Biochemist: An arginine on one of the target's strands meets both aromatic rings and an aspartate from our antibody Fv. The target is a DUF4873 domain-containing protein from an Actinomycetes bacterium.

Its sequence is: MSSYVGPAQLVLPDHTCEVEVNLHEFVDLTDALQSHWRGVVMNASFEPAEVVEVHIRIPGRGEAPASLAARRLVGNGLPPFRAS

The starting antibody is: VH: QVQLPESGPRLVKPSETLSLTCSVSGESINNVDYFWTWIRQHPGKGLEWIGNIYFGRYTYYSPSLKTRLTISIDTSKNQFYLRLNSATAADTAVYYCARVHDHFLSVYDGEDASVVWGQGTTVTVSS VL: DIVMTQSPLSLPVTPGEPASISCRSSQSLLLSPGSNLLDWYLQKPGQSPQLLIYLASKRASGVPDRFSGSGSGTYFTLKISRVEAEDVGVYYCMQSLQSPPTFGQGTKVEIK

The predicted pose of the binder on its target:
């Protein structure tokens, strides 16, 4: 399974934060629509009580939309850290 | 304190839709920390995971059931639902809902895992 | 799917004696060094299942310390240091590392 531990940019509606993340891809080989990725923001001081739509940007790799609540990130499809 | 009673028809005819409701009390179902889960147990047999909903929006289904299965949530009623189309006798089981903590987080942030189960409801699929 | 195989499937026990149940997975359950996504559940007669052990070795809240879990990779063990009458029921191991989550077939523990 693909994973990423390291620096990232958390792009919020009104600002961007430099963060450390730990993300894992959960692949469903029989149904790609059930594939997703999720993880935590390890050094967050921003912990929204309600779900906020954000982008997560991984240096040198990619960017993906995500849902953030508290310290949790979740996204569907290809994770932002997947190298080709 | 947190309770998850299951409800719905106890008898379902073959080819009809099996529909169940899990009513959550003691906390908000809009808690993103949990997988809101359905599990069943066939007569005299073990446990089988059916599917869940996570973050209020991401659904995951058992491969053997996914073509017939829908799990949904209504946060205003504090309930989540199981629909299983085209029921057959093989769907006869005790159905449980459960609140499952994301065990992935406990590896990385030290939070304890927990699972709260409903009491279970027996559904028989028979003509 | 990851197949979970329990042994034994039936375990008659004498109160006060130790008991041991094993669980083997068809693939490694190691998430990270020292962390395995393997849980143990107990279903007492007439009750819903309850979580006993998570991450292979951590006791859930309220679980007596006579229960312990161990193992890594593909082989795991649940031990009861001194069986009590209230410990009867069916024990299941379960993996949640790969979708779908899967259970072992269960081990029925009963007083002989």
């Amino acid at each position: 399974m693909s994973s990423y531990v390291g620096p990232a940019q958390l792009v919020l509606p009104d600002h961007t934060c430099e963060v450390e993340v730990n993300l894992h891809e959960f692949v469903d080989l029989t149904d790609a629509l059930q594939s997703h990725w999720r993880g935590v923001v390890m050094n967050a001081s921003f912990e929204p009580a309600e779900v906020v739509e954000v982008h997560i940007r991984i240096p040198g790799r990619g960017e993906a939309p995500a849902s953030l609540a508290a310290r949790r990130l979740v996204g569907n499809g290809l994770p932002p850290f997947r190298a080709s | 304190q947190v309770q998850l009673p299951e409800s719905g028809p106890r008898l379902v005819k073959p080819s009809e839709t099996l529909s169940l409701t899990c009513s959550v009390s003691g906390e908000s179902i809009n808690n993103v920390d949990y997988f809101w889960t359905w599990i069943r147990q066939h007569p005299g047999k073990g446990l089988e995971w059916i599917g869940n909903i996570y973050f209020g929006r991401y659904t995951y289904y058992s491969p053997s059931l996914k073509t017939r299965l829908t799990i949904s949530i209504d946060t205003s009623k504090n309930q989540f639902y199981l629909r299983l189309n085209s029921a057959t006798a093989a769907d006869t089981a005790v159905y449980y809902c459960a609140r499952v903590h994301d065990h992935f987080l406990s590896v990385y942030d030290g939070e304890d895992a927990s699972v709260v189960w409903g009491q279970g409801t027996t559904v028989t699929v028979s003509s | 799917d990851i197949v979970m195989t329990q042994s034994p499937l039936s375990l008659p026990v004498t109160p006060g004696e130790p008991a041991s149940i094993s669980c083997r997975s068809s693939q490694s359950l190691l998430l990270s060094p020292g962390s395995n996504l393997l849980d143990w559940y107990l279903q007492k007669p007439g009750q819903s299942p309850q979580l006993l052990i998570y991450l292979a070795s951590k006791r859930a809240s309220g679980v007596p310390d006579r229960f312990s879990g161990s193992g890594s990779g593909t082989y795991f063990t649940l031990k009861i240091s001194r069986v009590e009458a209230e410990d009867v029921g069916v024990y299941y191991c379960m993996q949640s590392l790969q979708s779908p989550p899967t259970f072992g077939q269960g081990t029925k523990v009963e007083i002989k």

How should I read the comparisons?

Structural biologist: Every structure and outcome here is a computed prediction, and none is a laboratory measurement. Each variant is built on the best design so far, the reference, and judged against it. Residues are numbered sequentially along each chain, without an antibody numbering scheme.

Biochemist: What does heavy-chain Y54W do in CDR-H2?

Structural biologist: It ranks worse. The tyrosine lies against that arginine, target Arg38, and against target Val74. Tryptophan keeps Val74 but trades Arg38 for target Ser67, while heavy-chain Asp33 loses its salt bridge to target Arg72. The larger ring may unsettle its neighbours.

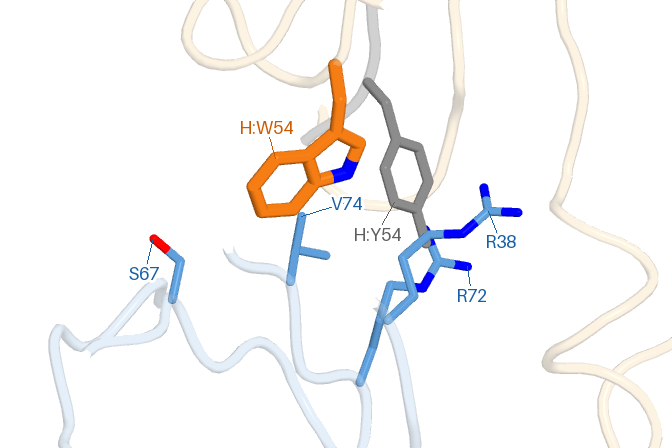
Heavy-chain Y54W, with the old side chain gray, the new one orange, and target Arg38, Ser67, Arg72 and Val74 blue. Only one of the repeated predictions is pictured each time, with dashes for its possible hydrogen bonds; some don't hold up in repeat predictions, and the text doesn't count them.

Biochemist: And next door, heavy-chain F55W?

Structural biologist: The modelled interface deteriorates. Either ring covers target Val51, Ser67, Leu68, Ala69, Arg72 and Val74. However, heavy-chain Leu105 leaves target Val40, and heavy-chain Asp33 fits less closely against target Arg72. The extra bulk seems to cost contacts elsewhere without reaching anything new.

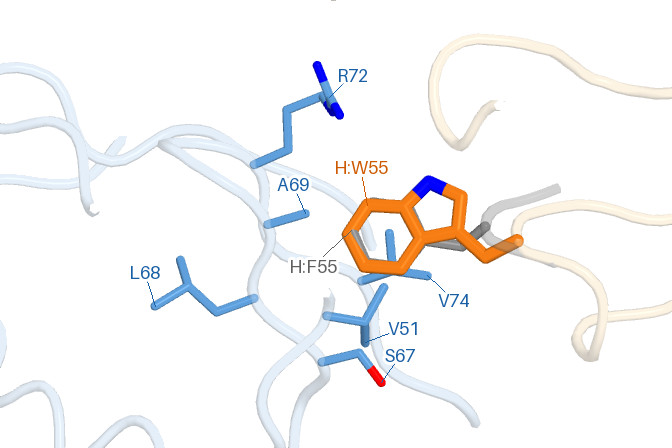
Heavy-chain F55W among target Val51, Ser67, Leu68, Ala69, Arg72 and Val74.

Biochemist: How about heavy-chain Y58R together with Y61S?

Structural biologist: That CDR-H2 pair is predicted to bind more weakly. Arginine keeps the tyrosine's hydrogen bond to target Ser67 and adds bonds to target Asn76 and the Val74 backbone, though it no longer rests against Asn76. Position 61 bonds to target Gln34 through its backbone with either side chain. Added hydrogen bonds don't guarantee a gain, and neither substitution can be blamed alone.

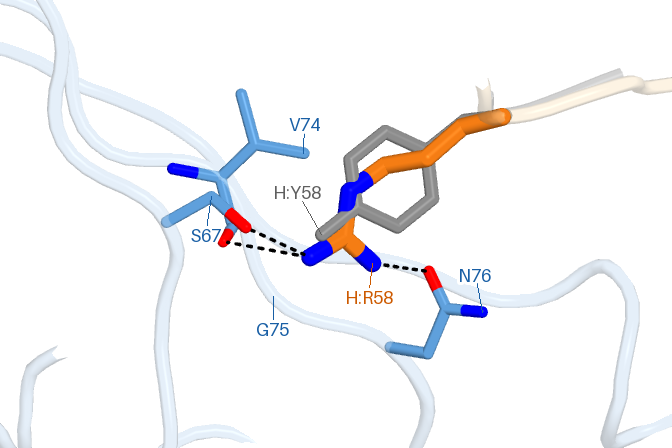
Heavy-chain Y58R with target Ser67, Val74, Gly75 and Asn76.

Biochemist: Heavy-chain F35Y adds a hydroxyl in CDR-H1. What follows?

Structural biologist: The variant ranks worse. Phenylalanine sits against target Arg38, whereas tyrosine only grazes target Val40 and Arg71 in a shifted pose. Heavy-chain Phe104 gains Arg38, but heavy-chain Tyr54 loses it, and heavy-chain Phe55 leaves target Val51 and Ala69. Perhaps the original arrangement has no room for the hydroxyl.

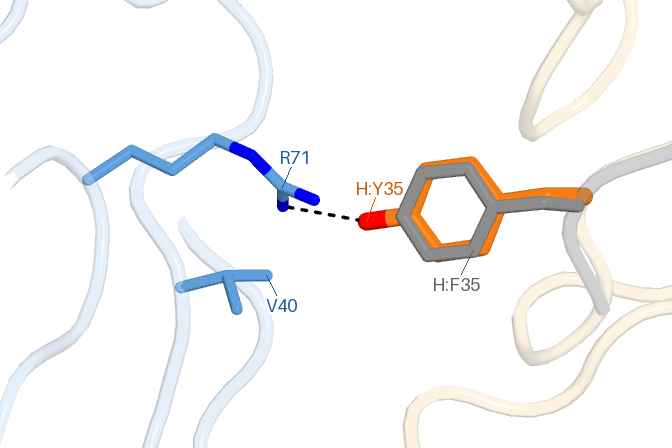
Heavy-chain F35Y near target Val40 and Arg71, with the old binder overlaid on the new pose.

Biochemist: What about heavy-chain Y60D with L105I?

Structural biologist: It ranks far worse, and the antibody can't be placed with confidence. In the reference, Tyr60 in CDR-H2 touches and hydrogen-bonds to target His36, while Leu105 in CDR-H3 meets target Val40 and Arg72. Replacing a ring with a short acid could be responsible, as could moving the leucine's branch point.

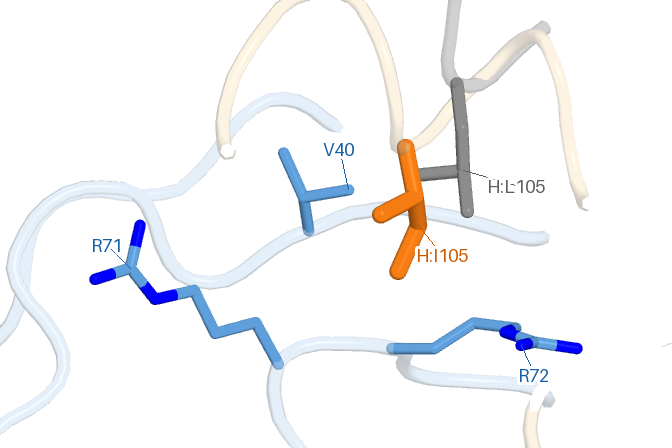
Heavy-chain L105I with target Val40, Arg71 and Arg72.

Biochemist: What does light-chain Q98F do in CDR-L3?

Structural biologist: It ranks better and becomes the reference. Glutamine has no lasting partner, but phenylalanine reaches target Met1 and Leu29, plausibly burying their nonpolar side chains. The backbone of light-chain Leu31 also gains a hydrogen bond to target His24, and light-chain Ser99 pairs backbone to backbone with target Val27. Heavy-chain Asp33 loosens against target Arg72 but keeps its salt bridge.

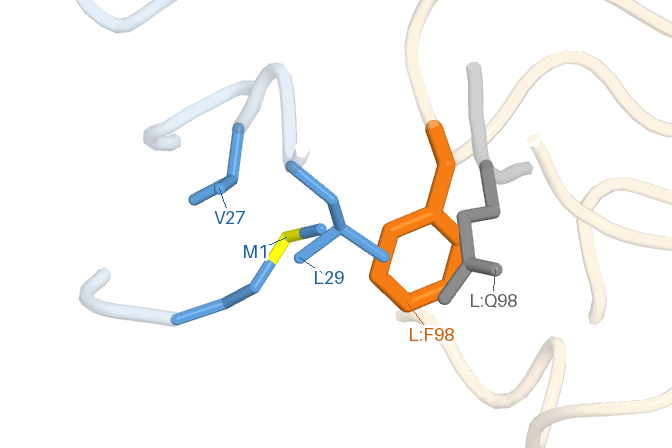
Light-chain Q98F with target Met1, Val27 and Leu29.

Biochemist: How does heavy-chain F35L fare?

Structural biologist: Predicted binding is weaker. Leucine doesn't sustain the contact with target Arg38, and the bond from light-chain Leu31 to target His24 disappears. A flat aromatic face probably suits the arginine better than a branched aliphatic group does.

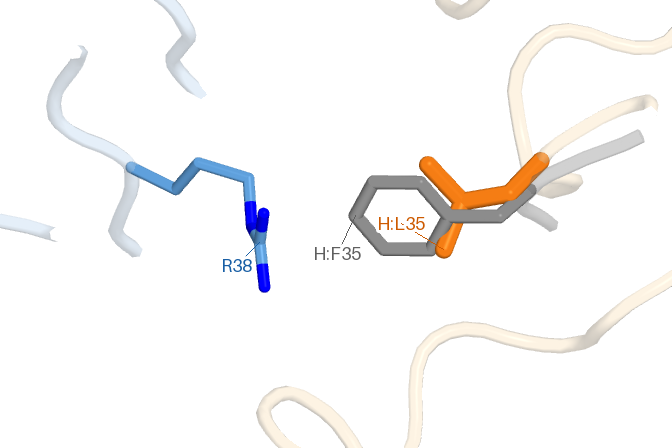
Heavy-chain F35L beside target Arg38.

Biochemist: And heavy-chain F35G?

Structural biologist: The modelled interface deteriorates sharply, and no reliable pose emerges. Glycine removes the whole side chain that meets target Arg38, and it may also loosen the loop.

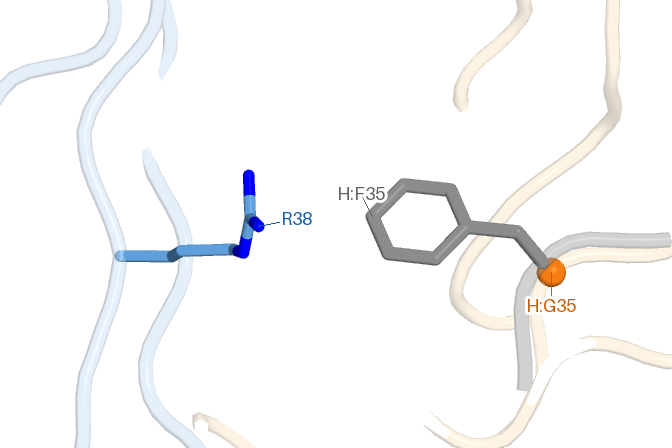
Heavy-chain F35G beside target Arg38, with the variant overlaid on the earlier design's pose.

Biochemist: What happens with heavy-chain F55G plus light-chain F98Q?

Structural biologist: The pair ranks worse, and the antibody adopts a different pose. The heavy-chain ring's broad patch around target Ala69 gives way to a glancing contact with target Met42. The light-chain glutamine bonds to the backbone of target Ala49, abandoning Met1 and Leu29. Both rings go at once, so their contributions can't be separated.

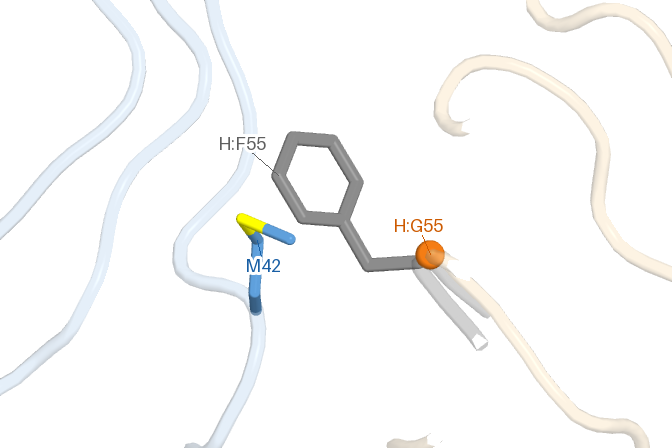
Heavy-chain F55G near target Met42, with the old binder overlaid on the new pose.

Biochemist: Heavy-chain D33E lengthens an acid in CDR-H1. What is the result?

Structural biologist: It ranks about the same, so the aspartate stays. Glutamate preserves the salt bridge to target Arg72 and also lies against that residue. The charge pairing apparently tolerates either length.

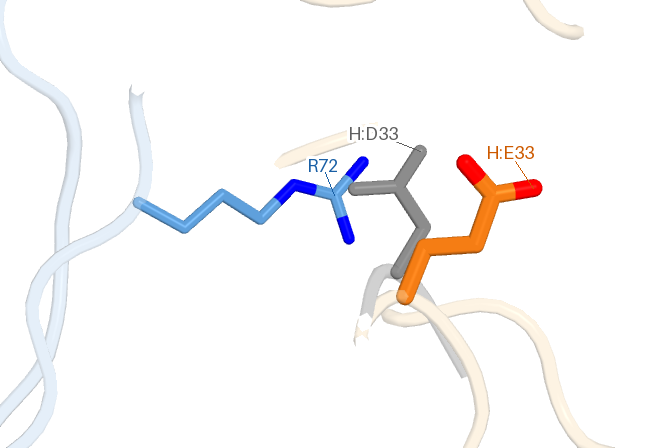
Heavy-chain D33E beside target Arg72.

Biochemist: And heavy-chain N30D with Y58F?

Structural biologist: The ranking is essentially unchanged, and neither is kept. Position 30 in CDR-H1 has no stable target contact either way. Phenylalanine at 58 gives up the hydrogen bond to target Ser67 but still covers Ser67, Val74 and Asn76, suggesting that the ring matters more than its hydroxyl.

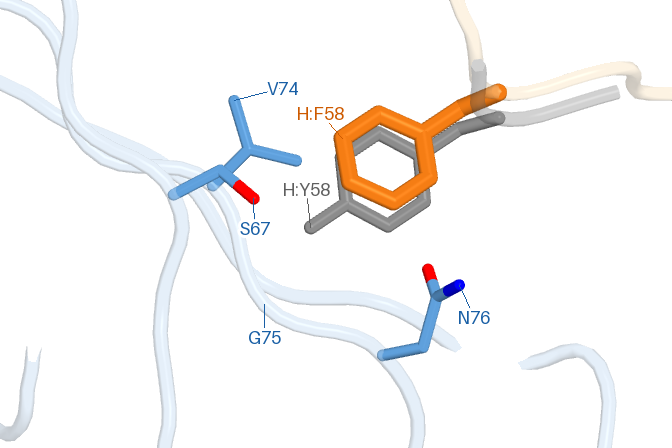
Heavy-chain Y58F with target Ser67, Val74, Gly75 and Asn76.

Biochemist: What does heavy-chain Y54A do?

Structural biologist: It is predicted to bind far more weakly, with no trustworthy placement on the target. A methyl group presumably can't fill the space that tyrosine occupies between target Arg38 and Val74.

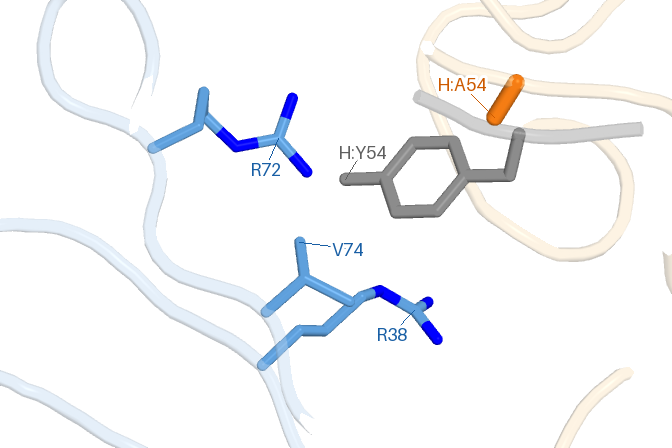
Heavy-chain Y54A with target Arg38, Arg72 and Val74, overlaid on the earlier design's pose.

Biochemist: How about light-chain S96G?

Structural biologist: It comes out about level with the reference, which stands. Serine and glycine both merely brush target Phe26, so this CDR-L3 side chain seems to contribute little.

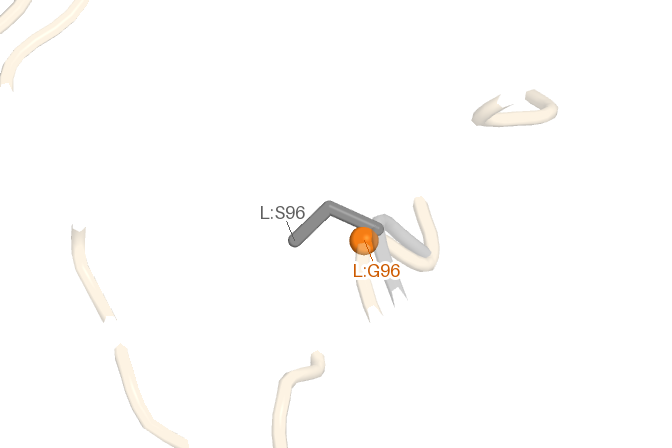
Light-chain S96G, with no target residue near enough to draw.

Biochemist: And heavy-chain H103P, in CDR-H3?

Structural biologist: The modelled interface improves, and the proline is carried forward. Neither residue holds a consistent contact with the target, so contacts don't explain the gain. Proline restricts the backbone and might steady the neighbouring heavy-chain Asp102 and Phe104, but that is conjecture.

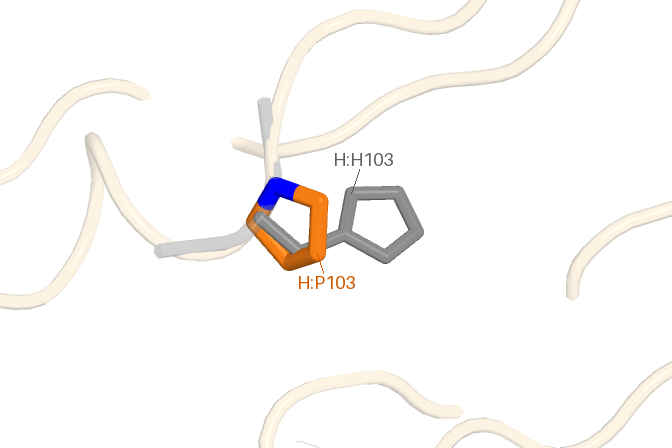
Heavy-chain H103P, with no target residue near enough to draw.

Biochemist: What about heavy-chain Y54N with light-chain F98Y?

Structural biologist: That variant ranks far worse, and its pose is too uncertain to read contacts from. The reference uses these positions to cover target Arg38 and Val74, and target Met1 and Leu29, respectively. The alanine result makes the small residue at heavy-chain 54 a suspect, although the new light-chain hydroxyl may contribute.

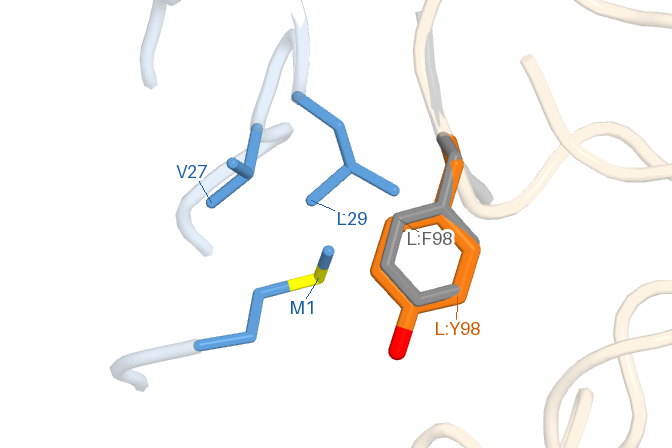
Light-chain F98Y with target Met1, Val27 and Leu29, overlaid on the earlier design's pose.

Biochemist: How does heavy-chain G56V with Y108V fare?

Structural biologist: It is predicted to bind more tightly, and both substitutions join the reference. Position 56 in CDR-H2 has no persistent target contact before or after. Valine at 108 in CDR-H3 still rests on target Asn22 and Val40, but lacks the tyrosine's hydrogen bond to Asn22. The contacts don't account for the improvement, and either substitution could be its source.

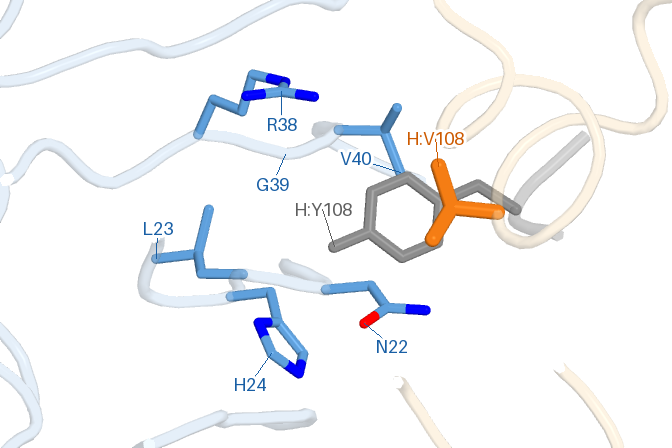
Heavy-chain Y108V with target Asn22, Leu23, His24, Arg38, Gly39 and Val40.

Biochemist: And heavy-chain D33L with light-chain L97G?

Structural biologist: The modelled interface deteriorates. The new leucine touches target Arg72 but can't pair with its charge. Salt bridges from heavy-chain Asp109 to target Arg71 and heavy-chain Glu111 to target Arg72 also vanish, though heavy-chain Leu105 gains target Gly39. In CDR-L3, the old leucine fits against target Met1 and Phe26, while glycine only skims them and Val27. Lost charge pairing and lost nonpolar contact could both matter.

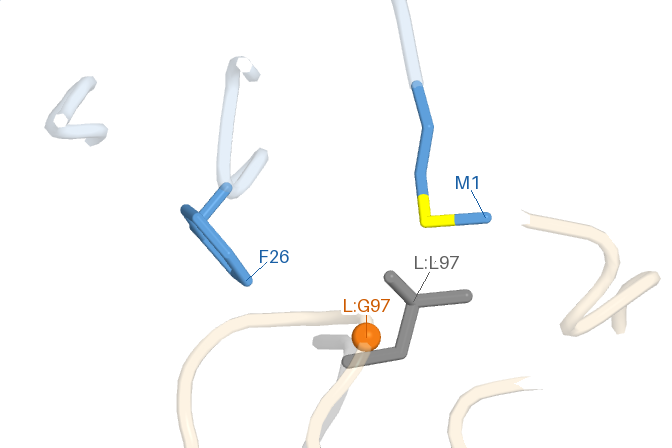
Light-chain L97G with target Met1 and Phe26.

Biochemist: What does heavy-chain Y54K do?

Structural biologist: It ranks worse. Lysine retains target Val74 but loses target Arg38, and heavy-chain Arg57 comes away from target Val51. Its long chain may partly stand in for the ring, but its positive charge is probably a poor neighbour for an arginine.

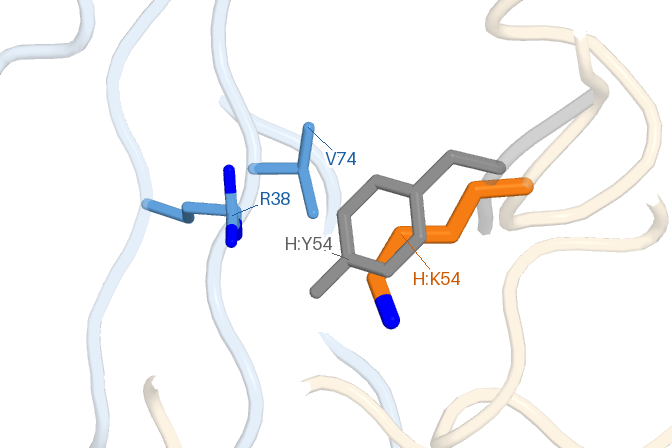
Heavy-chain Y54K with target Arg38 and Val74.

Biochemist: Which design is best overall?

Structural biologist: The one carrying light-chain Q98F and heavy-chain G56V, H103P and Y108V. It ranks far better than the start, and its interface is predicted with confidence.

Its sequence is: VH: QVQLPESGPRLVKPSETLSLTCSVSGESINNVDYFWTWIRQHPGKGLEWIGNIYFVRYTYYSPSLKTRLTISIDTSKNQFYLRLNSATAADTAVYYCARVHDPFLSVVDGEDASVVWGQGTTVTVSS VL: DIVMTQSPLSLPVTPGEPASISCRSSQSLLLSPGSNLLDWYLQKPGQSPQLLIYLASKRASGVPDRFSGSGSGTYFTLKISRVEAEDVGVYYCMQSLFSPPTFGQGTKVEIK

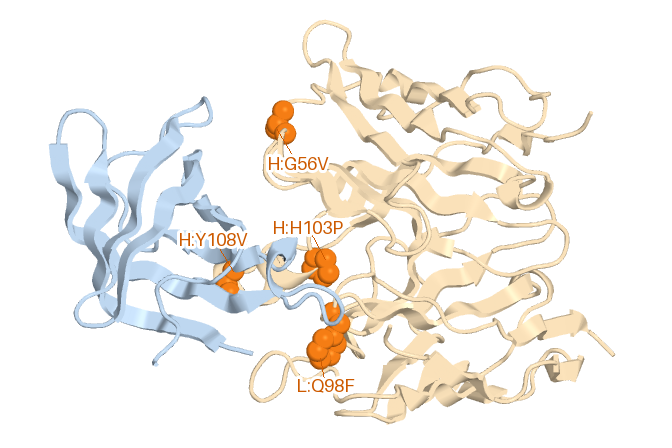
The whole final complex, with the target pale blue, the binder pale orange, and side chains that differ from the start as orange spheres.

Biochemist: So what does this target want from a binder?

Structural biologist: The predictions favor closely fitted aromatic rings over its strands: heavy-chain Phe35 and Tyr54 at target Arg38, and heavy-chain Phe55 across the patch around target Ala69 and Val74. Heavy-chain 58 appears to accept tyrosine or phenylalanine. Acids complement the target's arginines, with heavy-chain Asp102 facing Arg38, and heavy-chain Asp33, Asp109 and Glu111 gathered at Arg71 and Arg72. Glutamate serves about as well at 33.

They also favor nonpolar cover for target Met1, Phe26 and Leu29, supplied by light-chain Leu97 and Phe98. Heavy-chain Pro103 helps, as does the Val56 and Val108 pair, for reasons the contacts leave open.

The predictions argue against enlarging the rings at heavy-chain 35, 54 and 55, or putting a positive charge at 54. Removing the heavy-chain Asp33 charge together with the light-chain Leu97 side chain is also disfavored, as is combining heavy-chain Y60D with L105I. Above all, they warn against tiny residues in place of heavy-chain Phe35 or Tyr54 beside target Arg38.